# Substitutions in a nanobody against an anti-sigma factor antagonist

The target is an anti-sigma factor antagonist from the Bacteroidota/Chlorobiota group.

Target sequence: MKYEIEKNDLYYILTPSEEKIDSVVSPALKADLVTFDVEGAKNLIIDLKNVKFMDSSGISAILVGNRTFKDKNSSFIICNINDHINKILKISKLDTVLDILPSLQEAVDSIQLDEIERGML

Starting nanobody, numbered sequentially along the chain: QVQLQESGGGLVQAGGSLRLSCAASGYTLSIAIVGWYRQAPGKEREFVAAINKGDKTYYADSVKGRFTISRDNAKNTVYLQMNSLKPEDTAVYYCAARNSLATTRKMYWGQGTQVTVSS

In silico complex, binder last:
């Protein structure tokens, strides 16, 4: 899967360059998400600004990433989804399972508050 | 409908002080983590300060010792006392809140208040 990655001590930002996240690319996406966790990514943001379409295979890969980070009490956020992807997630009721924010900046701001709350508990 | 309204911005000389307020309607700040963010022209928005529902406070290194965040639950308002202001503090300041007890990440934002610090 083609992507850009930004890494820092607080979060990784994965920005797929693919217009479709389907069964062709989903196995690689799953592997990359697991690799980022193993590398020590504390929190993960997936910026879907370039993605026009996801099928059930793509959604499954996202859910694997979500569980991987949530199981270690870390944040997993997707952002910049289009109306088509938003409708698919709502129909599947996955909008209640996934953390979805409208922009990359809001995802970054949210992770700052997450880390503050975690440090306070 | 949730609204956050910032006030207290303005023009001040370097070394001066301002107190910003963030008043909420339709939303209870006592159960929220509340943060102040700022954005200078041509720069990314940056974290300034936060207060959690237990009144524990956090500050960016650039403002630590000069800024104080506080909450008045009776007025449903959060304050940012800004002392020893510098020209680099010039920015639009935004209040943001998120329910600490909710399972969602819905953040509410104010419209921003301009702070301008002149030499």
């Amino acid at each position: 899967m083609k992507y850009e990655i930004e890494k820092n001590d607080l979060y990784y930002i994965l920005t797929p360059s693919e217009e479709k996240i389907d069964s062709v690319v989903s196995p690689a996406l799953k592997a990359d998400l697991v690799t980022f966790d193993v590398e020590g990514a504390k929190n993960l943001i997936i910026d879907l600004k370039n993605v026009k379409f996801m099928d059930s295979s793509g959604i499954s890969a996202i859910l694997v990433g979500n569980r991987t980070f949530k199981d270690k009490n870390s944040s997993f956020i997707i952002c910049n989804i289009n109306d088509h992807i938003n409708k698919i997630l709502k129909i599947s009721k996955l909008d209640t399972v996934l953390d979805i924010l409208p922009s990359l900046q809001e995802a970054v701001d949210s992770i700052q508050l997450d880390e503050i709350e975690r440090g306070m508990l | 409908q949730v609204q956050l309204q910032e006030s207290g911005g303005g023009l001040v000389q370097a070394g001066g002080s301002l107190r910003l307020s963030c008043a909420a309607s339709g939303y209870t700040l006592s159960i929220a983590i509340v943060g102040w963010y700022r954005q200078a022209p041509g720069k990314e928005r940056e974290f300034v300060a936060a207060i959690n529902k237990g009144d524990k406070t956090y500050y960016a290194d650039s403002v630590k010792g000069r800024f104080t965040i506080s909450r008045d639950n009776a007025k449903n308002t959060v304050y940012l006392q800004m002392n020893s202001l510098k020209p680099e503090d010039t920015a639009v300041y935004y209040c943001a809140a998120r329910n600490s007890l909710a399972t969602t990440r819905k953040m509410y934002w104010g419209q921003g208040t301009q702070v301008t610090v002149s030499s």

All structures and binding effects here are computational predictions, not experimental measurements.

1. R105L replaces an arginine in the binder's CDR3 that forms salt bridges with target D99 and D114, hydrogen-bonds to S75 and S110, and rests against I77. Put simply, R105L is predicted to make this binder stick less tightly. The mutant has no reliable placement on the target, probably because leucine cannot supply those polar contacts. The starting design remains the incumbent, the best so far.

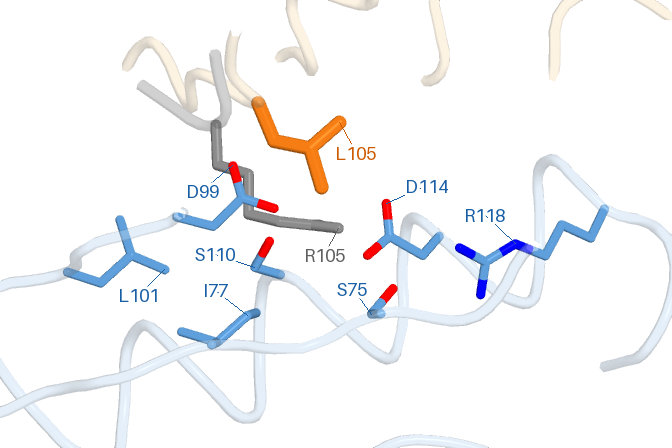
R105L near target D99, S110 and D114, with the old side chain gray, the new one orange and target residues blue. The close-ups each come from a single predicted structure, whose polar contacts are dashed; the text goes by what most predictions agree on, which may be fewer bonds.

2. I33L alters a CDR1 residue lying against target L113, I116 and E117. The computed binding call is a loss, and the incumbent stays. No dependable complex emerges. Leucine matches isoleucine in size and hydrophobicity, so where the side chain branches may matter.

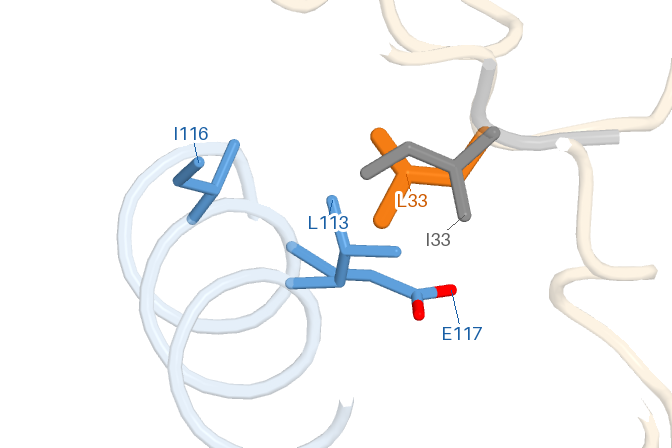
I33L beside target L113, I116 and E117.

3. Y58W enlarges a CDR2 ring that touches target I116. What follows for predicted binding is no net effect, so tyrosine stays. Tryptophan touches the same residue, and its extra surface apparently adds little.

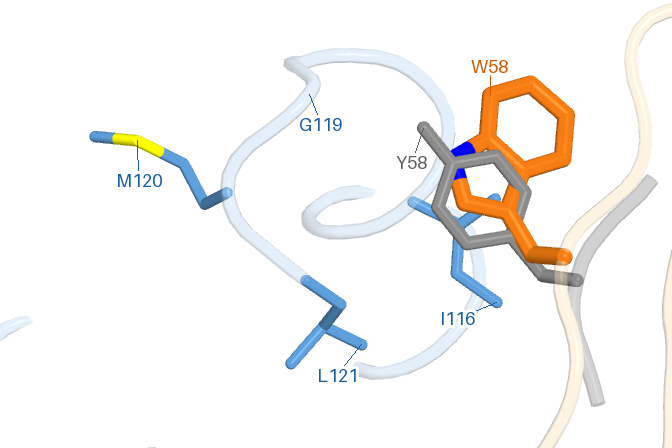
Y58W with target I116, M120 and L121.

4. I33H, R98K and M107Q come together. Binder I33 meets target L113, I116 and E117; in CDR3, R98 bonds to target S110, D114 and E117, while M107 lies against target D109, S110 and L113. The combination is a predicted loss for binding and is dropped. The mutant's position on the target is uncertain, and no single substitution can be blamed.

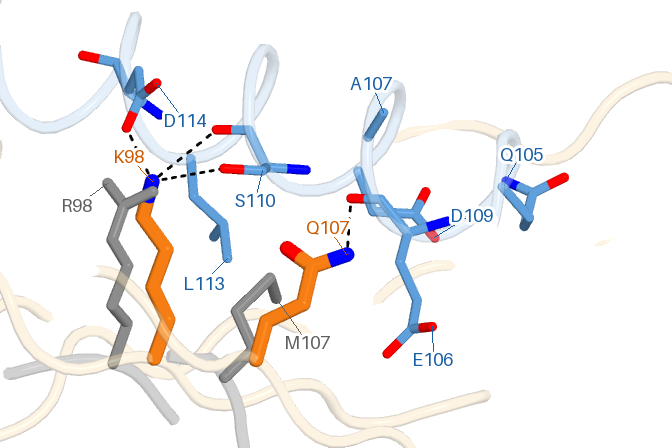
R98K and M107Q among target D109, S110, L113 and D114.

5. I33R puts a positive charge where isoleucine contacts target L113, I116 and E117. In short, the binder is expected to hold less tightly, and the incumbent stands. No convincing bound arrangement appears. Despite the nearby glutamate, a long charged chain probably suits this largely hydrophobic patch poorly.

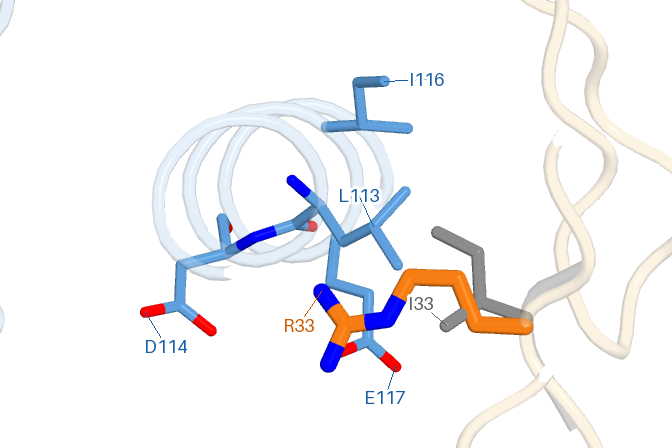
I33R laid onto the earlier design's pose, with target L113, I116 and E117.

6. R98Y removes the arginine that hydrogen-bonds to the side chain and backbone of target S110 and pairs with D114 and E117. The modelled binding call is a loss, so the mutant is set aside. Its contacts cannot be assigned with confidence, but a rigid ring may fit badly against this helix.

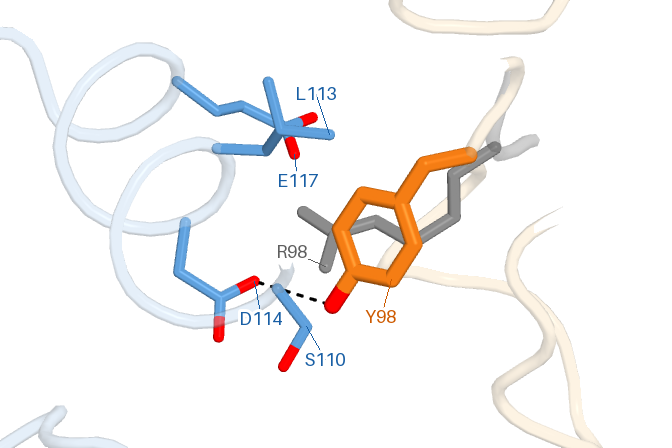
R98Y facing target S110, L113, D114 and E117.

7. R98G deletes the same side chain, with its links to target S110, D114 and E117. What follows for binding is predicted impairment, leaving the incumbent in place. Again there is no trustworthy pose. Glycine presumably leaves nothing to reach the helix and may loosen the loop.

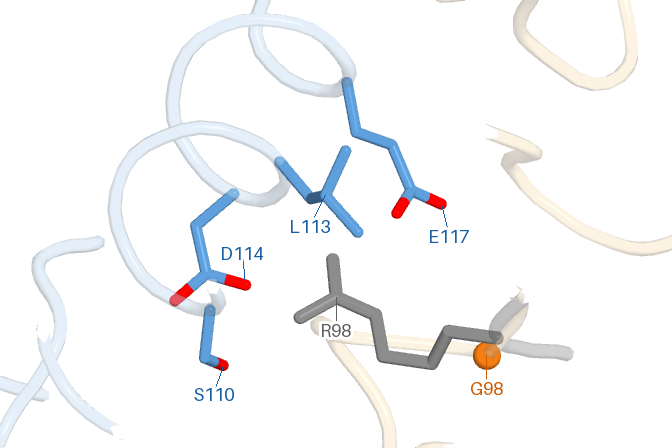
R98G with target S110, L113, D114 and E117.

8. R98Q offers a neutral amide to that arginine's partners, target S110, D114 and E117. It is a large predicted gain for binding, and the mutant becomes the incumbent. Glutamine gives up the salt bridges but keeps the hydrogen bonds to target S110, hydrogen-bonds to D114 and nestles against S110 and L113. Nearby, binder T104 now touches target T96 and V97, and the backbone of binder R105 bonds to target D99. A shorter polar chain probably lets CDR3 settle closer, so fit can outweigh charge pairing.

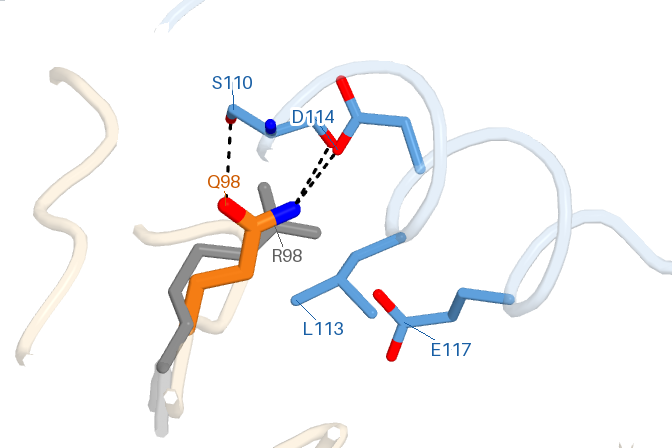
R98Q beside target S110, L113, D114 and E117.

9. T104P changes the CDR3 threonine now resting on target T96 and V97. Put simply, the binder is predicted to stick more tightly, and proline is carried forward. It retains only the T96 contact, but binder T103 now touches target V97 and hydrogen-bonds to D99. Proline restricts the backbone and may hold the loop in a useful shape.

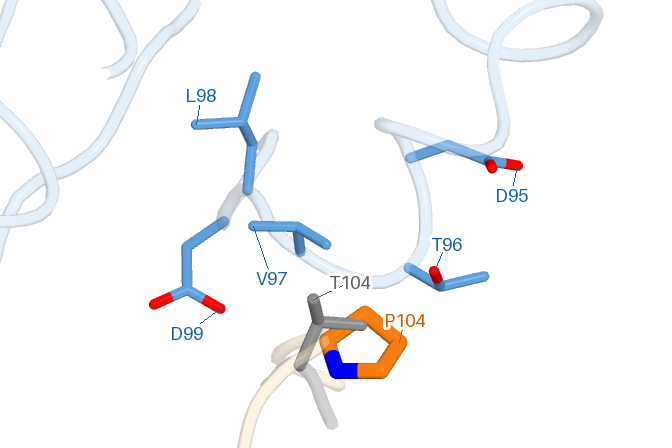
T104P near target T96, V97 and D99.

10. I33V trims the CDR1 side chain lying on target L113, I116 and E117. The computed binding call is no change, and isoleucine stays. Valine loses target E117, while binder N52 gains contact with target I116 and the backbone of binder K53 bonds to target E117. These contacts may compensate, and valine shares the beta-branching of isoleucine that leucine lacks.

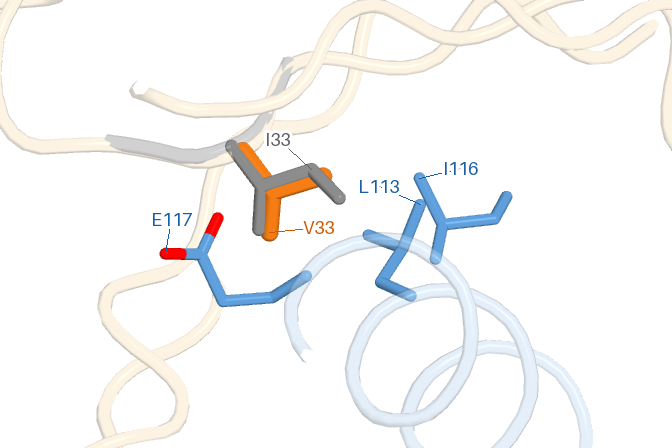
I33V with target L113, I116 and E117.

11. R105Y puts a ring in place of the arginine engaging target I77, D99, S110 and D114. The expected consequence is impaired binding, so the incumbent holds. Tyrosine finds no lasting partner, and binder T103 loses target V97. This acidic site seems to need arginine's charge and flexible reach.

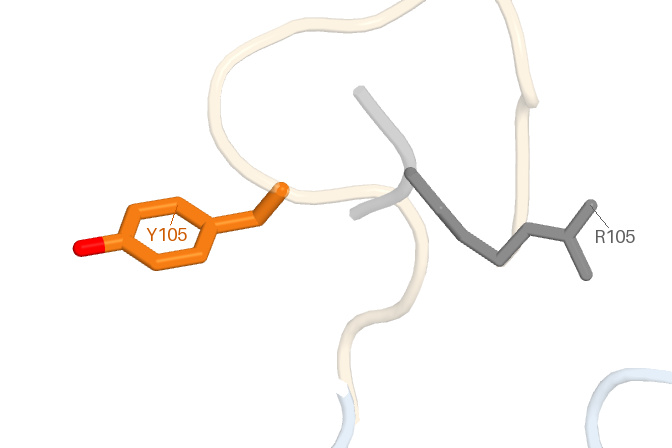
R105Y with the old binder laid onto the new pose and no target residues drawn.

12. Y58W, P104T and R105T are combined. In the incumbent, Y58 touches target I116 and bonds to its backbone, P104 meets target T96, and R105 engages target I77, D99, S110 and D114. The set is a large predicted loss for binding and is discarded. Binder W58 touches target I116 and M120, and T104 meets target T96 and V97, but T105 keeps only a backbone bond to target D99. Binder Q98, S100 and T103 also lose packing. Removing arginine is a plausible cause, though reversing the helpful proline may contribute, and this mutant cannot separate the effects.

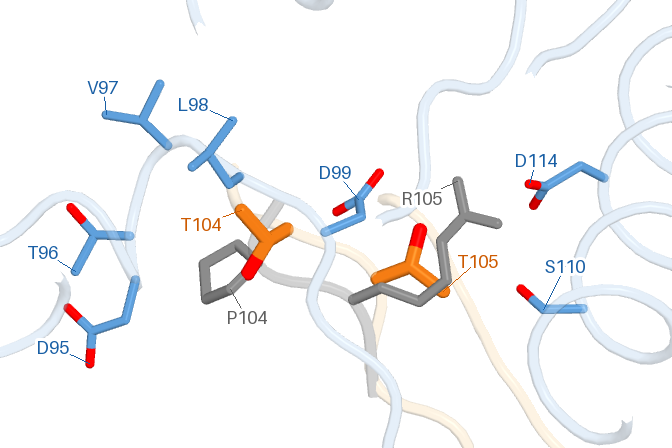
R105T and P104T with target T96, V97, D99, S110 and D114.

13. K53T, K56S and Y58K all fall in CDR2, where K53 forms a salt bridge with target E117, K56 has no persistent partner, and Y58 contacts target I116. In plain terms, the binder is predicted to stick more tightly, and all three enter the incumbent. Binder T53 lies against target E117 and hydrogen-bonds to it through backbone and side chain, K58 spans target I116 and L121, and S56 stays free. Elsewhere, binder F47 gains target Q112, while binder T103 loses its bond to target D99 and binder R105 comes near the like-charged target R118. A closer CDR2 fit may explain the gain, but no substitution earns individual credit.

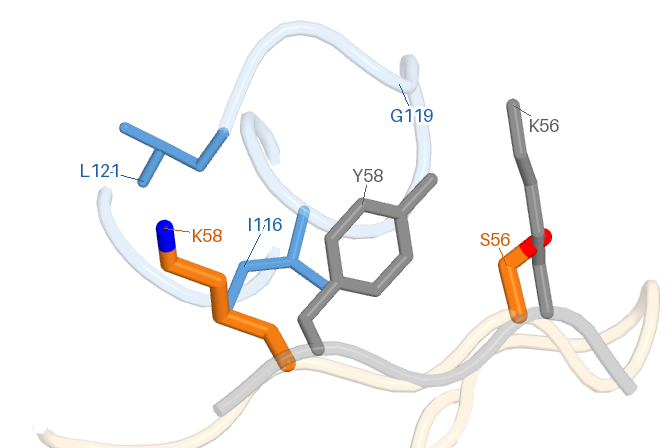
Y58K and K56S with target I116, G119 and L121.

14. N52I replaces a CDR2 asparagine that hydrogen-bonds to the backbone of target I116 and touches E117. The modelled binding call is no change, so asparagine stays. Isoleucine contacts both residues without the hydrogen bond. Binder S100 gains a bond to target E117, while binder I33, F47 and T53 lose some packing, and these shifts may cancel.

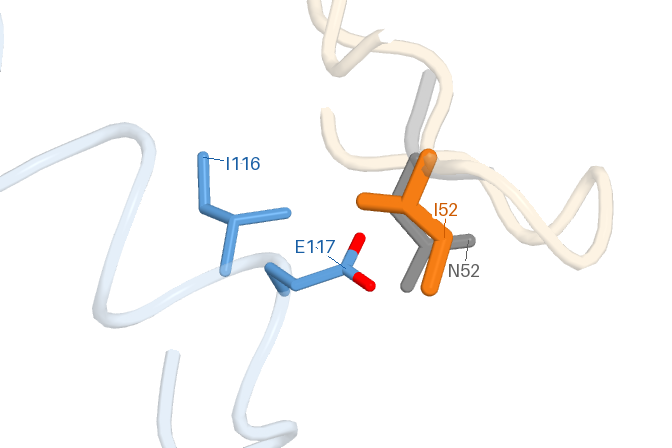
N52I beside target I116 and E117.

15. R105G strips away the side chain that now lies along target I77 and L101 and bonds to D99, S110 and D114. What follows for predicted binding is severe impairment, and the incumbent stands. The mutant cannot be placed reliably, consistent with arginine anchoring CDR3 across the target's strands and helix.

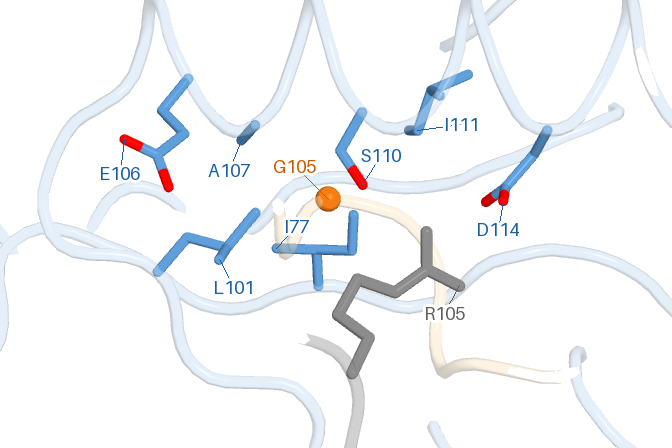
R105G laid onto the earlier design's pose, with target I77, L101, S110 and D114.

16. I33V returns alongside the altered CDR2, with isoleucine still touching target L113, I116 and E117. It is predicted to be binding-neutral and is not kept. This time valine retains target L113 and E117, while binder N52 picks up packing against target I116. A smaller beta-branched residue again seems adequate.

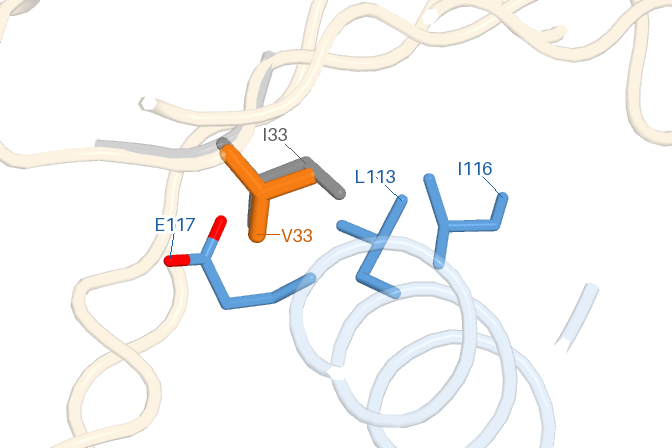
I33V near target L113, I116 and E117.

The best design overall carries K53T, K56S, Y58K, R98Q and T104P. It is predicted to bind far better than the start, with a confidently modelled interface.

Its sequence: QVQLQESGGGLVQAGGSLRLSCAASGYTLSIAIVGWYRQAPGKEREFVAAINTGDSTKYADSVKGRFTISRDNAKNTVYLQMNSLKPEDTAVYYCAAQNSLATPRKMYWGQGTQVTVSS

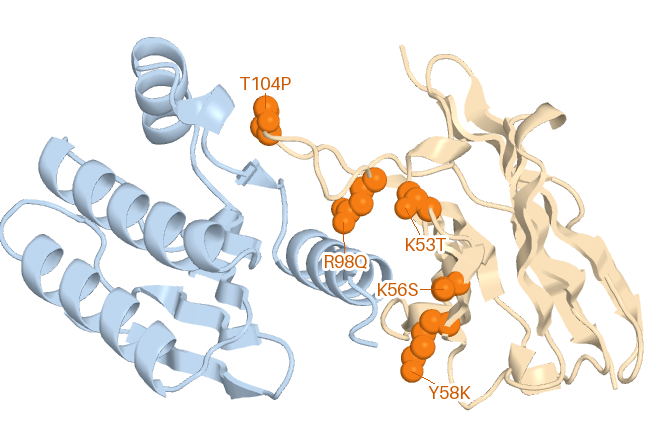
The whole final complex, with the target pale blue, the binder pale orange and side chains that differ from the start as orange spheres.

Against this target, the predictions favor a binder that follows the acidic helix around D109 to E117 and reaches across to D99. CDR3 appears to carry the interface, with glutamine at 98 bonding to target S110 and D114, arginine at 105 bridging target D99 and D114, and proline at 104 beside target T96. Binder position 33 prefers a beta-branched hydrophobic residue, isoleucine or valine. In CDR2, T53, S56 and K58 are favored as a group, and position 52 accepts asparagine or isoleucine. Binder Y37, R45, M107 and W109 surround target D109, though none is tested alone. The predictions argue against leucine or arginine at 33, tyrosine or glycine at 98, and giving up the arginine at 105.